Student: The target is cell division protein ZapA from Bacteroidia: MKDKDFRIHIKIDGRVYPLNINRDEEERYRKAAKIVEETISSFRKMFQDNDNQDILAMTAFQVALRYTEEQQSRDYSQFVDDIKDIKDDISDFLKEKEKK

The starting antibody Fv, numbered sequentially along each chain, is: VH: QVQLVQSGAEVKKPGASVKVSCKASGYSISLAAIHWVRQAPGQGLEWMGWILPPFDRTNYAQKVQGRVTMTADTSTSTAYMDLRSLRSDDTAVYYCARYDFETSSIVWGQGTTVTVSS VL: DIVMTQTPLSLSVTPGQPASISCKSSQSLLDYRGVNDLYWYLQKPGQPPQLLIYEASNRASGVPDRFSGSGSGTDFTLKISRVEAEDVGIYYCMQDRNGPFTFGQGTKVEIK

In silico complex, binder last:
Amino acid sequence: MKDKDFRIHIKIDGRVYPLNINRDEEERYRKAAKIVEETISSFRKMFQDNDNQDILAMTAFQVALRYTEEQQSRDYSQFVDDIKDIKDDISDFLKEKEKK
Amino acid sequence: QVQLVQSGAEVKKPGASVKVSCKASGYSISLAAIHWVRQAPGQGLEWMGWILPPFDRTNYAQKVQGRVTMTADTSTSTAYMDLRSLRSDDTAVYYCARYDFETSSIVWGQGTTVTVSS
Amino acid sequence: DIVMTQTPLSLSVTPGQPASISCKSSQSLLDYRGVNDLYWYLQKPGQPPQLLIYEASNRASGVPDRFSGSGSGTDFTLKISRVEAEDVGIYYCMQDRNGPFTFGQGTKVEIK
């Protein structure tokens, strides 16, 4: 069976994004979308004067904080490499959002 | 499991200040906003404000604006609510509360009774 | 400020009978997601509030299915299909659509 033949649609910040995924990963992808959307919703309620770019940047940072905290309960040496990768990904993510 | 443990009861005179603490366990306080809600004797719940520690941001209800300061110490996972220029109508139980993303629910502290009397 | 109005303010119920509490907001609680930012809490005697329903209709973890929430926009209802002795307390609706976040006046539920 082909692993990436399953198409789902996730909704983030009122926008729909199609994904082609492995069917047995569907729950994990939907959970990731839910976490992002719940964080966005929380920040929009708190920061009603901030623009969308600020809300999304703060959301990305907060999700990364949760990831790095979960990694702290694991092997220290593994964290050094993962933290470096997360920093790079956050920087790239924020730059891409500014182009819109 | 997230738990919020608050400081003990306080008795104060009008014009004094009170500082209520709220210590989080199970999660760092930097992961979600901490809300403060109070309840006067025999009355309903009244939202006072929130603090979001990683961004050093606060929002205060108009009724207490100018008299309240909310702070957090991330090294001890403790949030604080400092209410100044106390009046008799500030007598209430003060709660801290925060959202827990793992359970999609609100966790409340046990409450701190503040009594303001002459 | 968004005013939250609950009815009734007091309710005396025979055990095993249904109960219904209304909450009306002065403004729509629909957010950009199409979700209602409306919550129901129960405060049992001597305890802090506990969450029953979030986003108008979702039961919080550990809340029995006899509790249900419904409604949209400005009109919301909490229903208890069969009231039990442990359901005694004061029920509050709350909104976090706009600051300041506000609560209804409370509905005291007692057993007859």

Tutor: All the structures and binding effects here come from computation, not measurement.

Student: In the heavy chain (HC), p.Leu31Gly removes a side chain lying against ZapA's Leu65, Arg66 and Glu69. Does it improve binding?

Tutor: No, predicted binding stays about the same. HC Gly31 keeps a backbone hydrogen bond to ZapA's Gln62, while HC Ser28 gains one to Glu69 and HC Phe101 settles against Thr39 and Ser42. These gains may offset the lost packing. The start remains the incumbent, our best design so far.

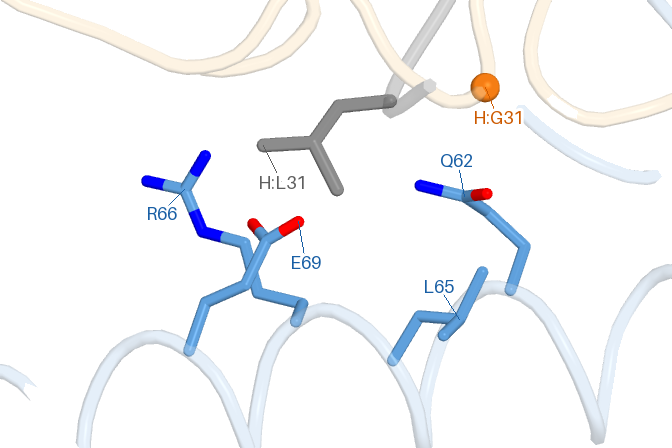
HC p.Leu31Gly, with the old side chain gray, the new residue orange, and ZapA's Gln62, Leu65, Arg66 and Glu69 blue. Dashes in these pictures mark polar contacts in a single prediction; the text follows the consensus of the predictions, so the two can differ.

Student: HC Phe55 nestles against ZapA's Phe43, Met58 and Phe61. What is the binding consequence of p.Phe55Trp?

Tutor: Essentially unaltered binding is predicted, so phenylalanine stays. Tryptophan keeps those neighbours and adds a hydrogen bond to ZapA's Gln62. This hydrophobic patch seems equally content with either ring.

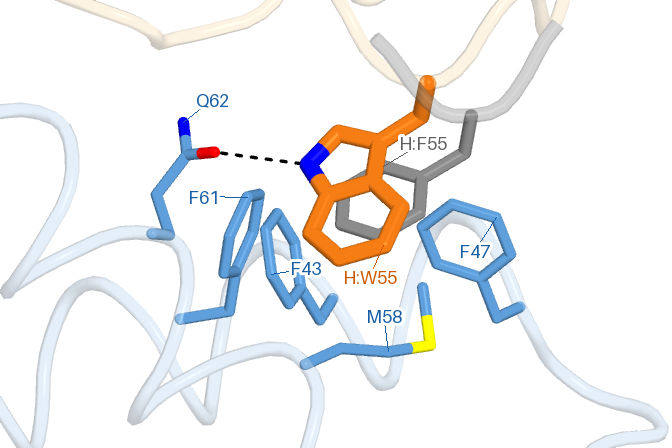
HC p.Phe55Trp beside ZapA's Phe43, Phe47, Met58, Phe61 and Gln62.

Student: HC Ser30 bonds through its backbone to ZapA's Gln62, and HC Tyr99 grazes Glu38. How does p.Ser30Thr with p.Tyr99Val stack up against the incumbent?

Tutor: Ahead of it in predicted binding, so both mutations carry forward. HC Thr30 hydrogen-bonds to ZapA's Glu69, while HC Val99 makes no lasting contact. Nearby, HC Asp100 gains a salt bridge to ZapA's Arg66 and HC Phe101 a backbone hydrogen bond to Ser42, though some contacts with Phe43, Gln62 and Leu65 go. The smaller valine may let its loop settle, but neither mutation can take sole credit.

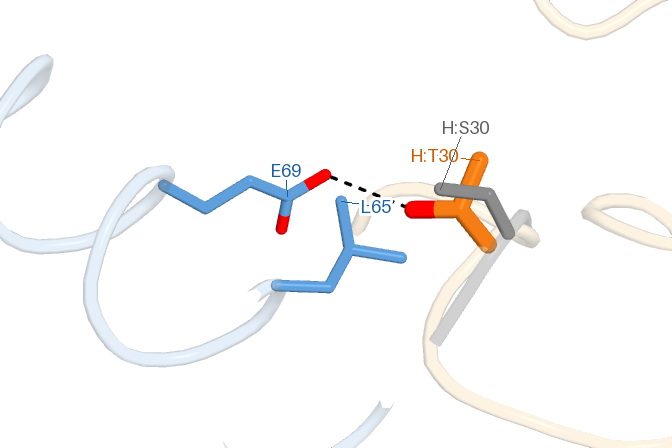
HC p.Ser30Thr beside ZapA's Leu65 and Glu69.

Student: HC p.Asp100Glu lengthens the side chain that now pairs with ZapA's Arg66. Is this variant tighter or looser?

Tutor: Neither; modelled affinity roughly matches the incumbent, which stays. HC Glu100 loses the salt bridge and only brushes ZapA's Ser42, while HC Phe101 gains packing there. That bridge appears dispensable.

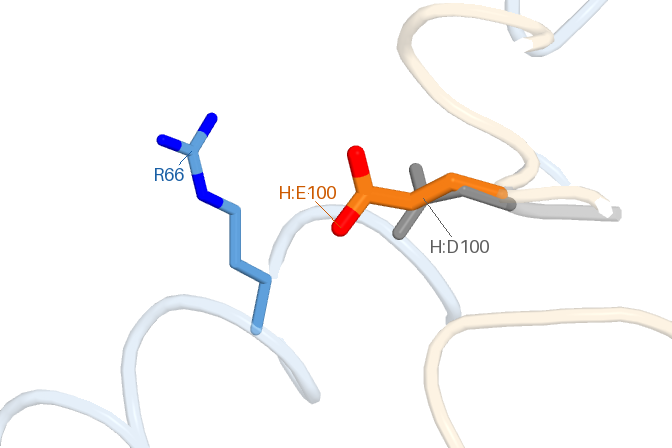
HC p.Asp100Glu beside ZapA's Arg66.

Student: HC Leu52 touches ZapA's Met46 and Phe47. In the light chain (LC), Tyr32 rests against ZapA's Asp13, Glu37 and Arg44, hydrogen-bonding to Glu37. Is HC p.Leu52Phe with LC p.Tyr32Ser worth synthesizing for tighter binding?

Tutor: No, it is expected to bind worse. HC Phe52 meets ZapA's Phe43 and Met46, but LC Ser32 has no stable partner, and LC Arg33 loses its packing against Glu37. Serine is plausibly too short to replace the tyrosine, though the bulkier phenylalanine could also contribute.

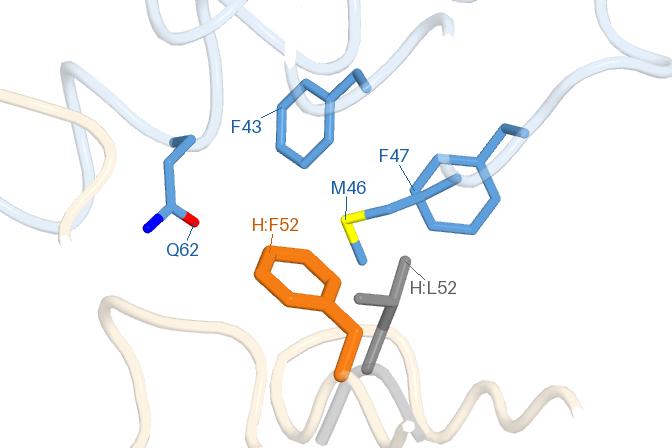
HC p.Leu52Phe among ZapA's Phe43, Met46, Phe47 and Gln62.

Student: HC p.Val99Arg changes a residue with no regular partner, and LC p.Tyr32Asp replaces the ring beside ZapA's Glu37 and Arg44. Do they improve binding together?

Tutor: No, predicted binding falls. LC Asp32 forms a salt bridge with ZapA's Arg44 but gives up the tyrosine's other contacts. HC Arg99 hardly reaches ZapA's Ser42, and its loop loses the HC Asp100 bridge and HC Phe101's hold on Ser42 and Phe43. Either site could explain the decline.

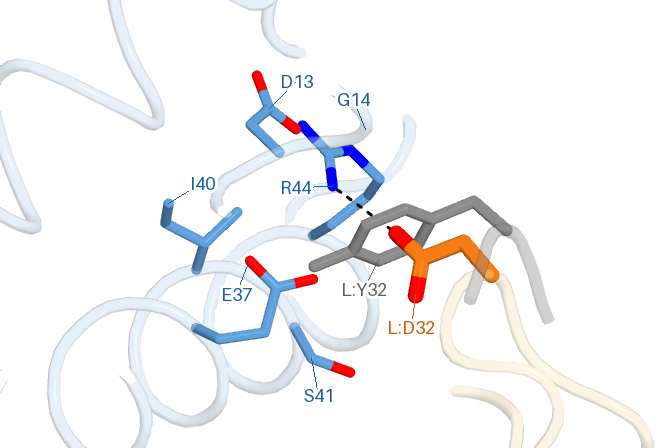
LC p.Tyr32Asp near ZapA's Asp13, Glu37 and Arg44.

Student: LC Asp96 forms a salt bridge with ZapA's Lys45. Summarise the effect of LC p.Asp96Ile together with LC p.Tyr32Pro, which again removes the ring beside ZapA's Glu37.

Tutor: Greatly reduced binding is predicted. LC Pro32 makes no persistent contact, and LC Ile96 touches ZapA's Lys45 without balancing its charge. Losing two polar anchors probably hurts, and proline may also distort its loop, but their shares cannot be separated.

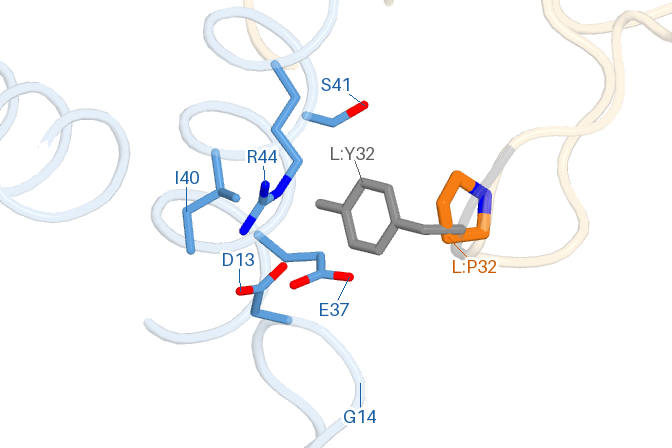
LC p.Tyr32Pro near ZapA's Asp13, Glu37 and Arg44.

Student: LC p.Tyr32Trp alone puts a different ring where tyrosine meets ZapA's Asp13, Glu37 and Arg44. How does it compare with the incumbent?

Tutor: Behind it in computed binding. LC Trp32 touches all three and ZapA's Ser41 too, yet lacks the hydrogen bond to Glu37. This suggests that tyrosine's hydroxyl or exact shape matters more than additional surface.

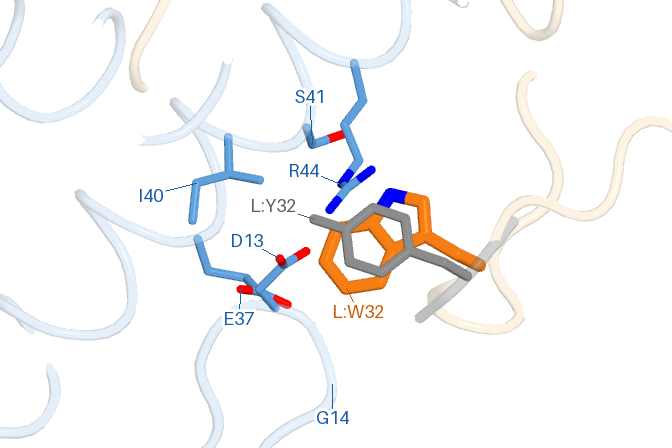
LC p.Tyr32Trp near ZapA's Asp13, Glu37, Ser41 and Arg44.

Student: HC Thr30 hydrogen-bonds to ZapA's Glu69, and LC Phe101 just skims Lys45. Is HC p.Thr30Ser with LC p.Phe101Val tighter or looser?

Tutor: Neither; predicted affinity is similar, and the incumbent stands. HC Ser30 only grazes ZapA's Gln62, Leu65 and Glu69, and LC Val101 has no consistent contact. This hints that HC p.Tyr99Val drives the earlier gain, although the accompanying LC mutation clouds the comparison.

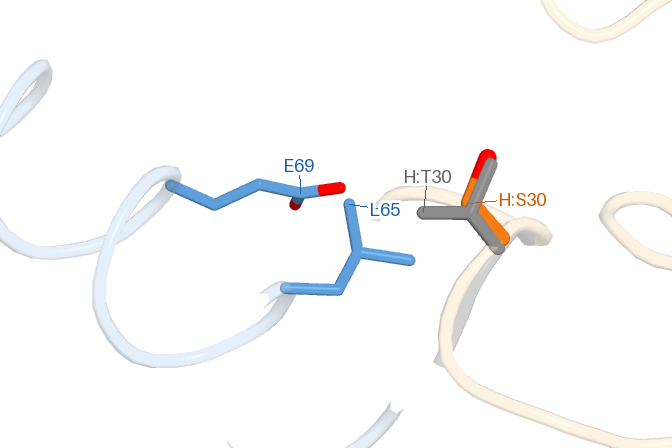
HC p.Thr30Ser beside ZapA's Leu65 and Glu69.

Student: HC p.Leu52Val shortens the side chain against ZapA's Met46 and Phe47. Is it worth making?

Tutor: Yes, likely so: predicted binding improves, and it becomes the incumbent. HC Val52 keeps both contacts, while HC Trp50 gains packing against ZapA's Phe47 and HC Arg57 a hydrogen bond to Asn50. A compact hydrophobic residue may let its neighbours approach more closely.

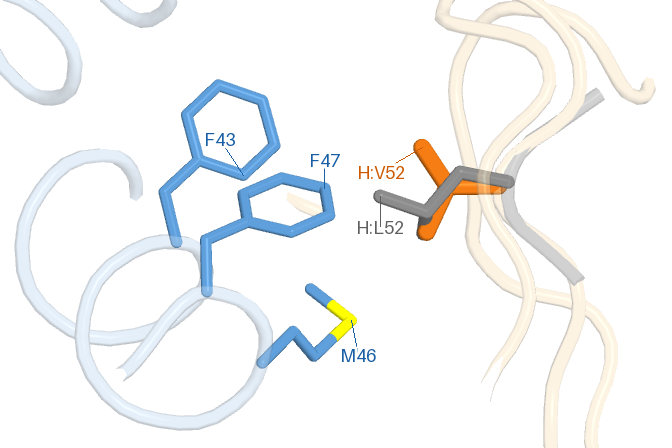
HC p.Leu52Val beside ZapA's Phe43, Met46 and Phe47.

Student: On this incumbent, HC Leu31 still lies against ZapA's Leu65, Arg66 and Glu69. Does p.Leu31Gly help now?

Tutor: No, modelled binding stays about the same, and the variant is set aside. HC Gly31 merely brushes ZapA's Gln62, while HC Pro54 picks up Leu65. Again, the leucine's contacts seem replaceable.

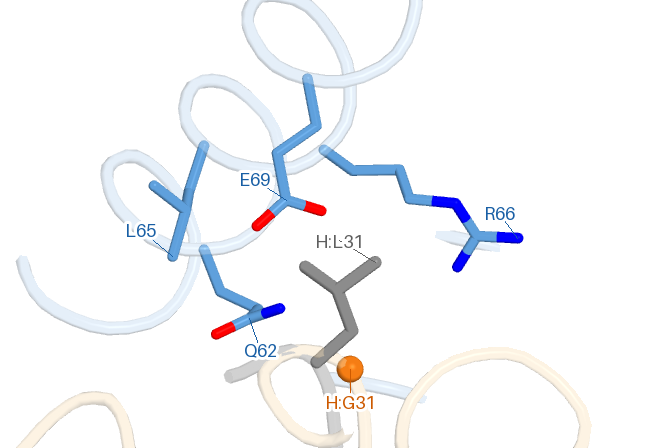
HC p.Leu31Gly near ZapA's Gln62, Leu65, Arg66 and Glu69.

Student: LC Asn98 hydrogen-bonds to ZapA's Gln48. What does p.Asn98Asp do to binding?

Tutor: Little change is predicted, so asparagine stays. LC Asp98 keeps the bond. Glutamine's amide can donate to either side chain, so the added charge apparently offers no advantage.

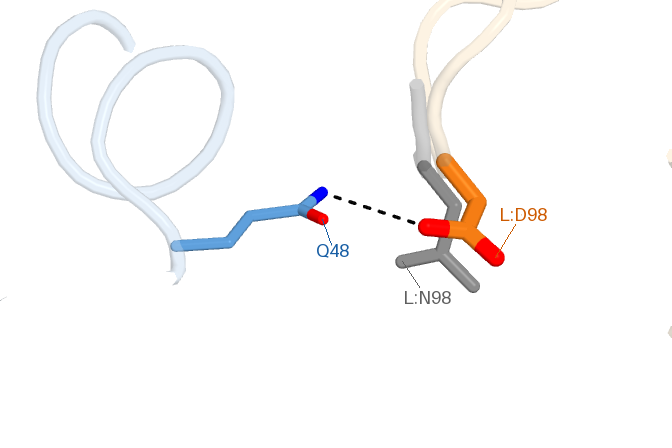
LC p.Asn98Asp beside ZapA's Gln48.

Student: HC Phe101 sits against ZapA's Phe43 and Gln62, with a backbone hydrogen bond to Ser42. Where does p.Phe101Tyr stand against the incumbent?

Tutor: Behind it in predicted binding. HC Tyr101 retains those contacts and adds ZapA's Met46, while HC Leu31 loses Leu65 and Glu69. The contacts give no clear explanation; perhaps a hydroxyl is costly to bury in this largely hydrophobic spot.

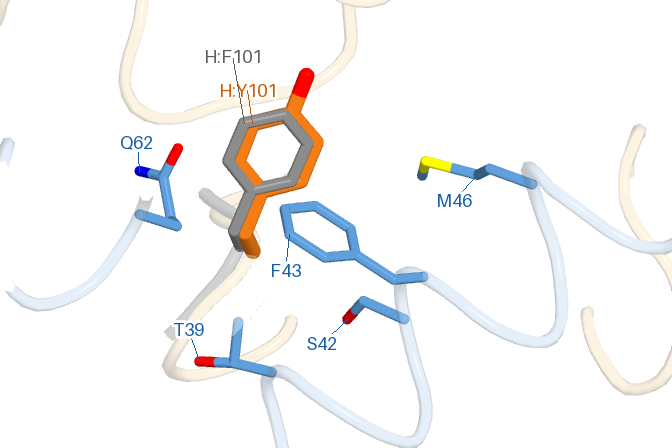
HC p.Phe101Tyr among ZapA's Thr39, Ser42, Phe43, Met46 and Gln62.

Student: HC Glu102 touches ZapA's Ile35 and Arg66, forming a salt bridge with the latter. Is p.Glu102Trp tighter or looser?

Tutor: Looser, by prediction. HC Trp102 keeps both neighbours, reaches ZapA's Val63 and hydrogen-bonds to Gln62, but the salt bridge disappears. Losses elsewhere include HC Phe101's backbone bond to ZapA's Ser42. Added bulk probably cannot repay the lost charge pairing and may unsettle the loop.

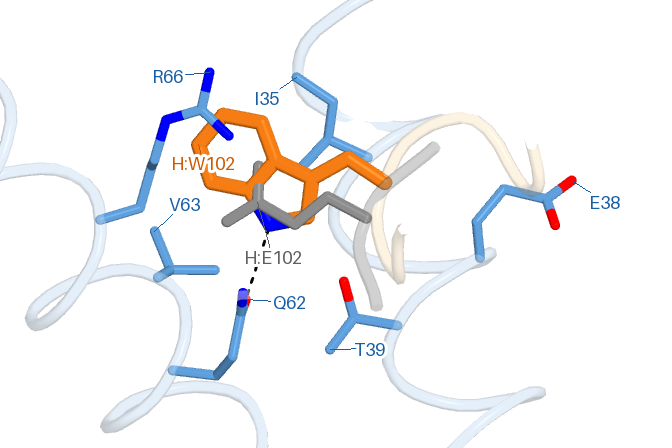
HC p.Glu102Trp among ZapA's Ile35, Gln62, Val63 and Arg66.

Student: HC p.Leu31Gly, removing the packing against ZapA's Leu65, Arg66 and Glu69, now comes with LC p.Pro100Arg, where proline has no sustained target contact. Is the pair worth synthesizing?

Tutor: Yes, probably: it is predicted to bind better, and both mutations join the incumbent. HC Gly31 skims ZapA's Gln62 and Arg66, and LC Arg100 finds no regular target partner. Since glycine alone changes little on the same background, the arginine seems responsible, by itself or in combination. Direct contacts do not explain why. The effect may be indirect, as LC Arg33 no longer sits near ZapA's similarly charged Lys45, and HC Phe101 gains packing against Ser42.

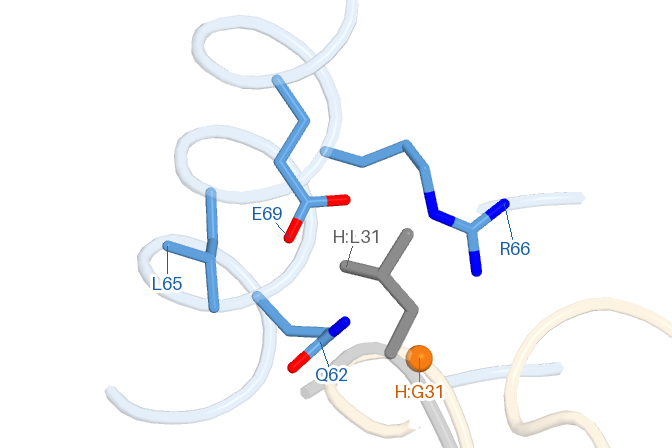
HC p.Leu31Gly alongside ZapA's Gln62, Leu65, Arg66 and Glu69.

Student: HC Phe101 now contacts ZapA's Ser42, Phe43, Met46 and Gln62. LC Arg33 touches ZapA's Glu37, forms a salt bridge with Glu38 and hydrogen-bonds to Ser41. Does HC p.Phe101Ser with LC p.Arg33His improve binding?

Tutor: No, it is predicted to bind far worse. HC Ser101 retains only the backbone bond to ZapA's Ser42. LC His33 touches and hydrogen-bonds to ZapA's Glu37 but loses Glu38 and Ser41, while LC Tyr32 lets go of Glu37. Both the missing ring and the disrupted polar network plausibly contribute.

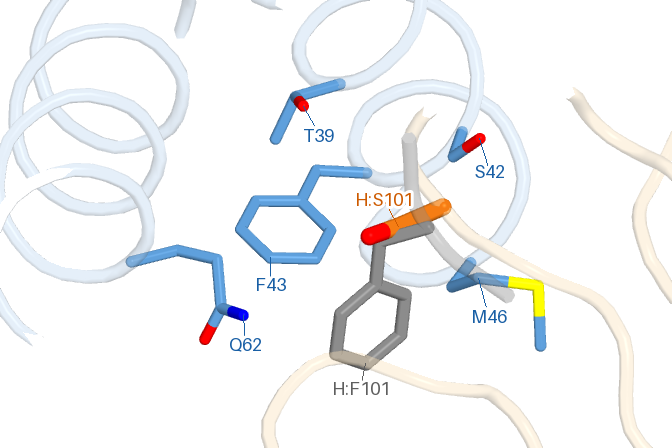
HC p.Phe101Ser among ZapA's Thr39, Ser42, Phe43, Met46 and Gln62.

Student: Which design ranks best overall?

Tutor: The one carrying HC p.Ser30Thr, p.Leu31Gly, p.Leu52Val and p.Tyr99Val, plus LC p.Pro100Arg. Its predicted binding is far better than the start's, with moderate confidence in the modelled interface. Its sequence is: VH: QVQLVQSGAEVKKPGASVKVSCKASGYSITGAAIHWVRQAPGQGLEWMGWIVPPFDRTNYAQKVQGRVTMTADTSTSTAYMDLRSLRSDDTAVYYCARVDFETSSIVWGQGTTVTVSS VL: DIVMTQTPLSLSVTPGQPASISCKSSQSLLDYRGVNDLYWYLQKPGQPPQLLIYEASNRASGVPDRFSGSGSGTDFTLKISRVEAEDVGIYYCMQDRNGRFTFGQGTKVEIK

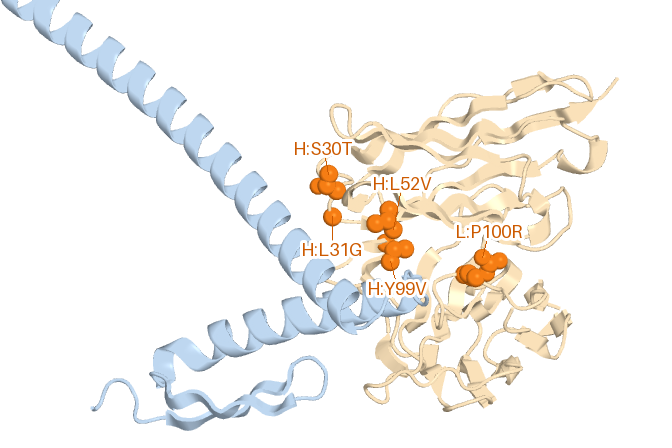
The whole final complex, with ZapA pale blue, the binder pale orange, and side chains that differ from the start as orange spheres.

Student: So what does ZapA want from a binder?

Tutor: The predictions favor hydrophobic cover for ZapA's mostly helical surface around Phe43, Met46, Phe47, Met58 and Phe61. That comes from HC Trp50, a compact HC Val52, phenylalanine or tryptophan at HC 55, and HC Phe101. Around it, they favor matched polar partners: HC Glu102 for ZapA's Arg66, LC Tyr32 for its Glu37, LC Arg33 for its Glu38 and Ser41, and LC Asp37 and LC Asp96 for its Lys45. Support for LC Arg33 and LC Asp96 comes from paired mutations, and for LC Asp37 from contacts alone.

HC Val99 and LC Arg100 belong to favored combinations despite making no steady contact, while HC 31, HC 100 and LC 98 tolerate the substitutions tried. The predictions argue against replacing LC Tyr32, adding a hydroxyl to HC Phe101 or removing its ring, and trading the acids at HC 102 or LC 96 for hydrophobic bulk.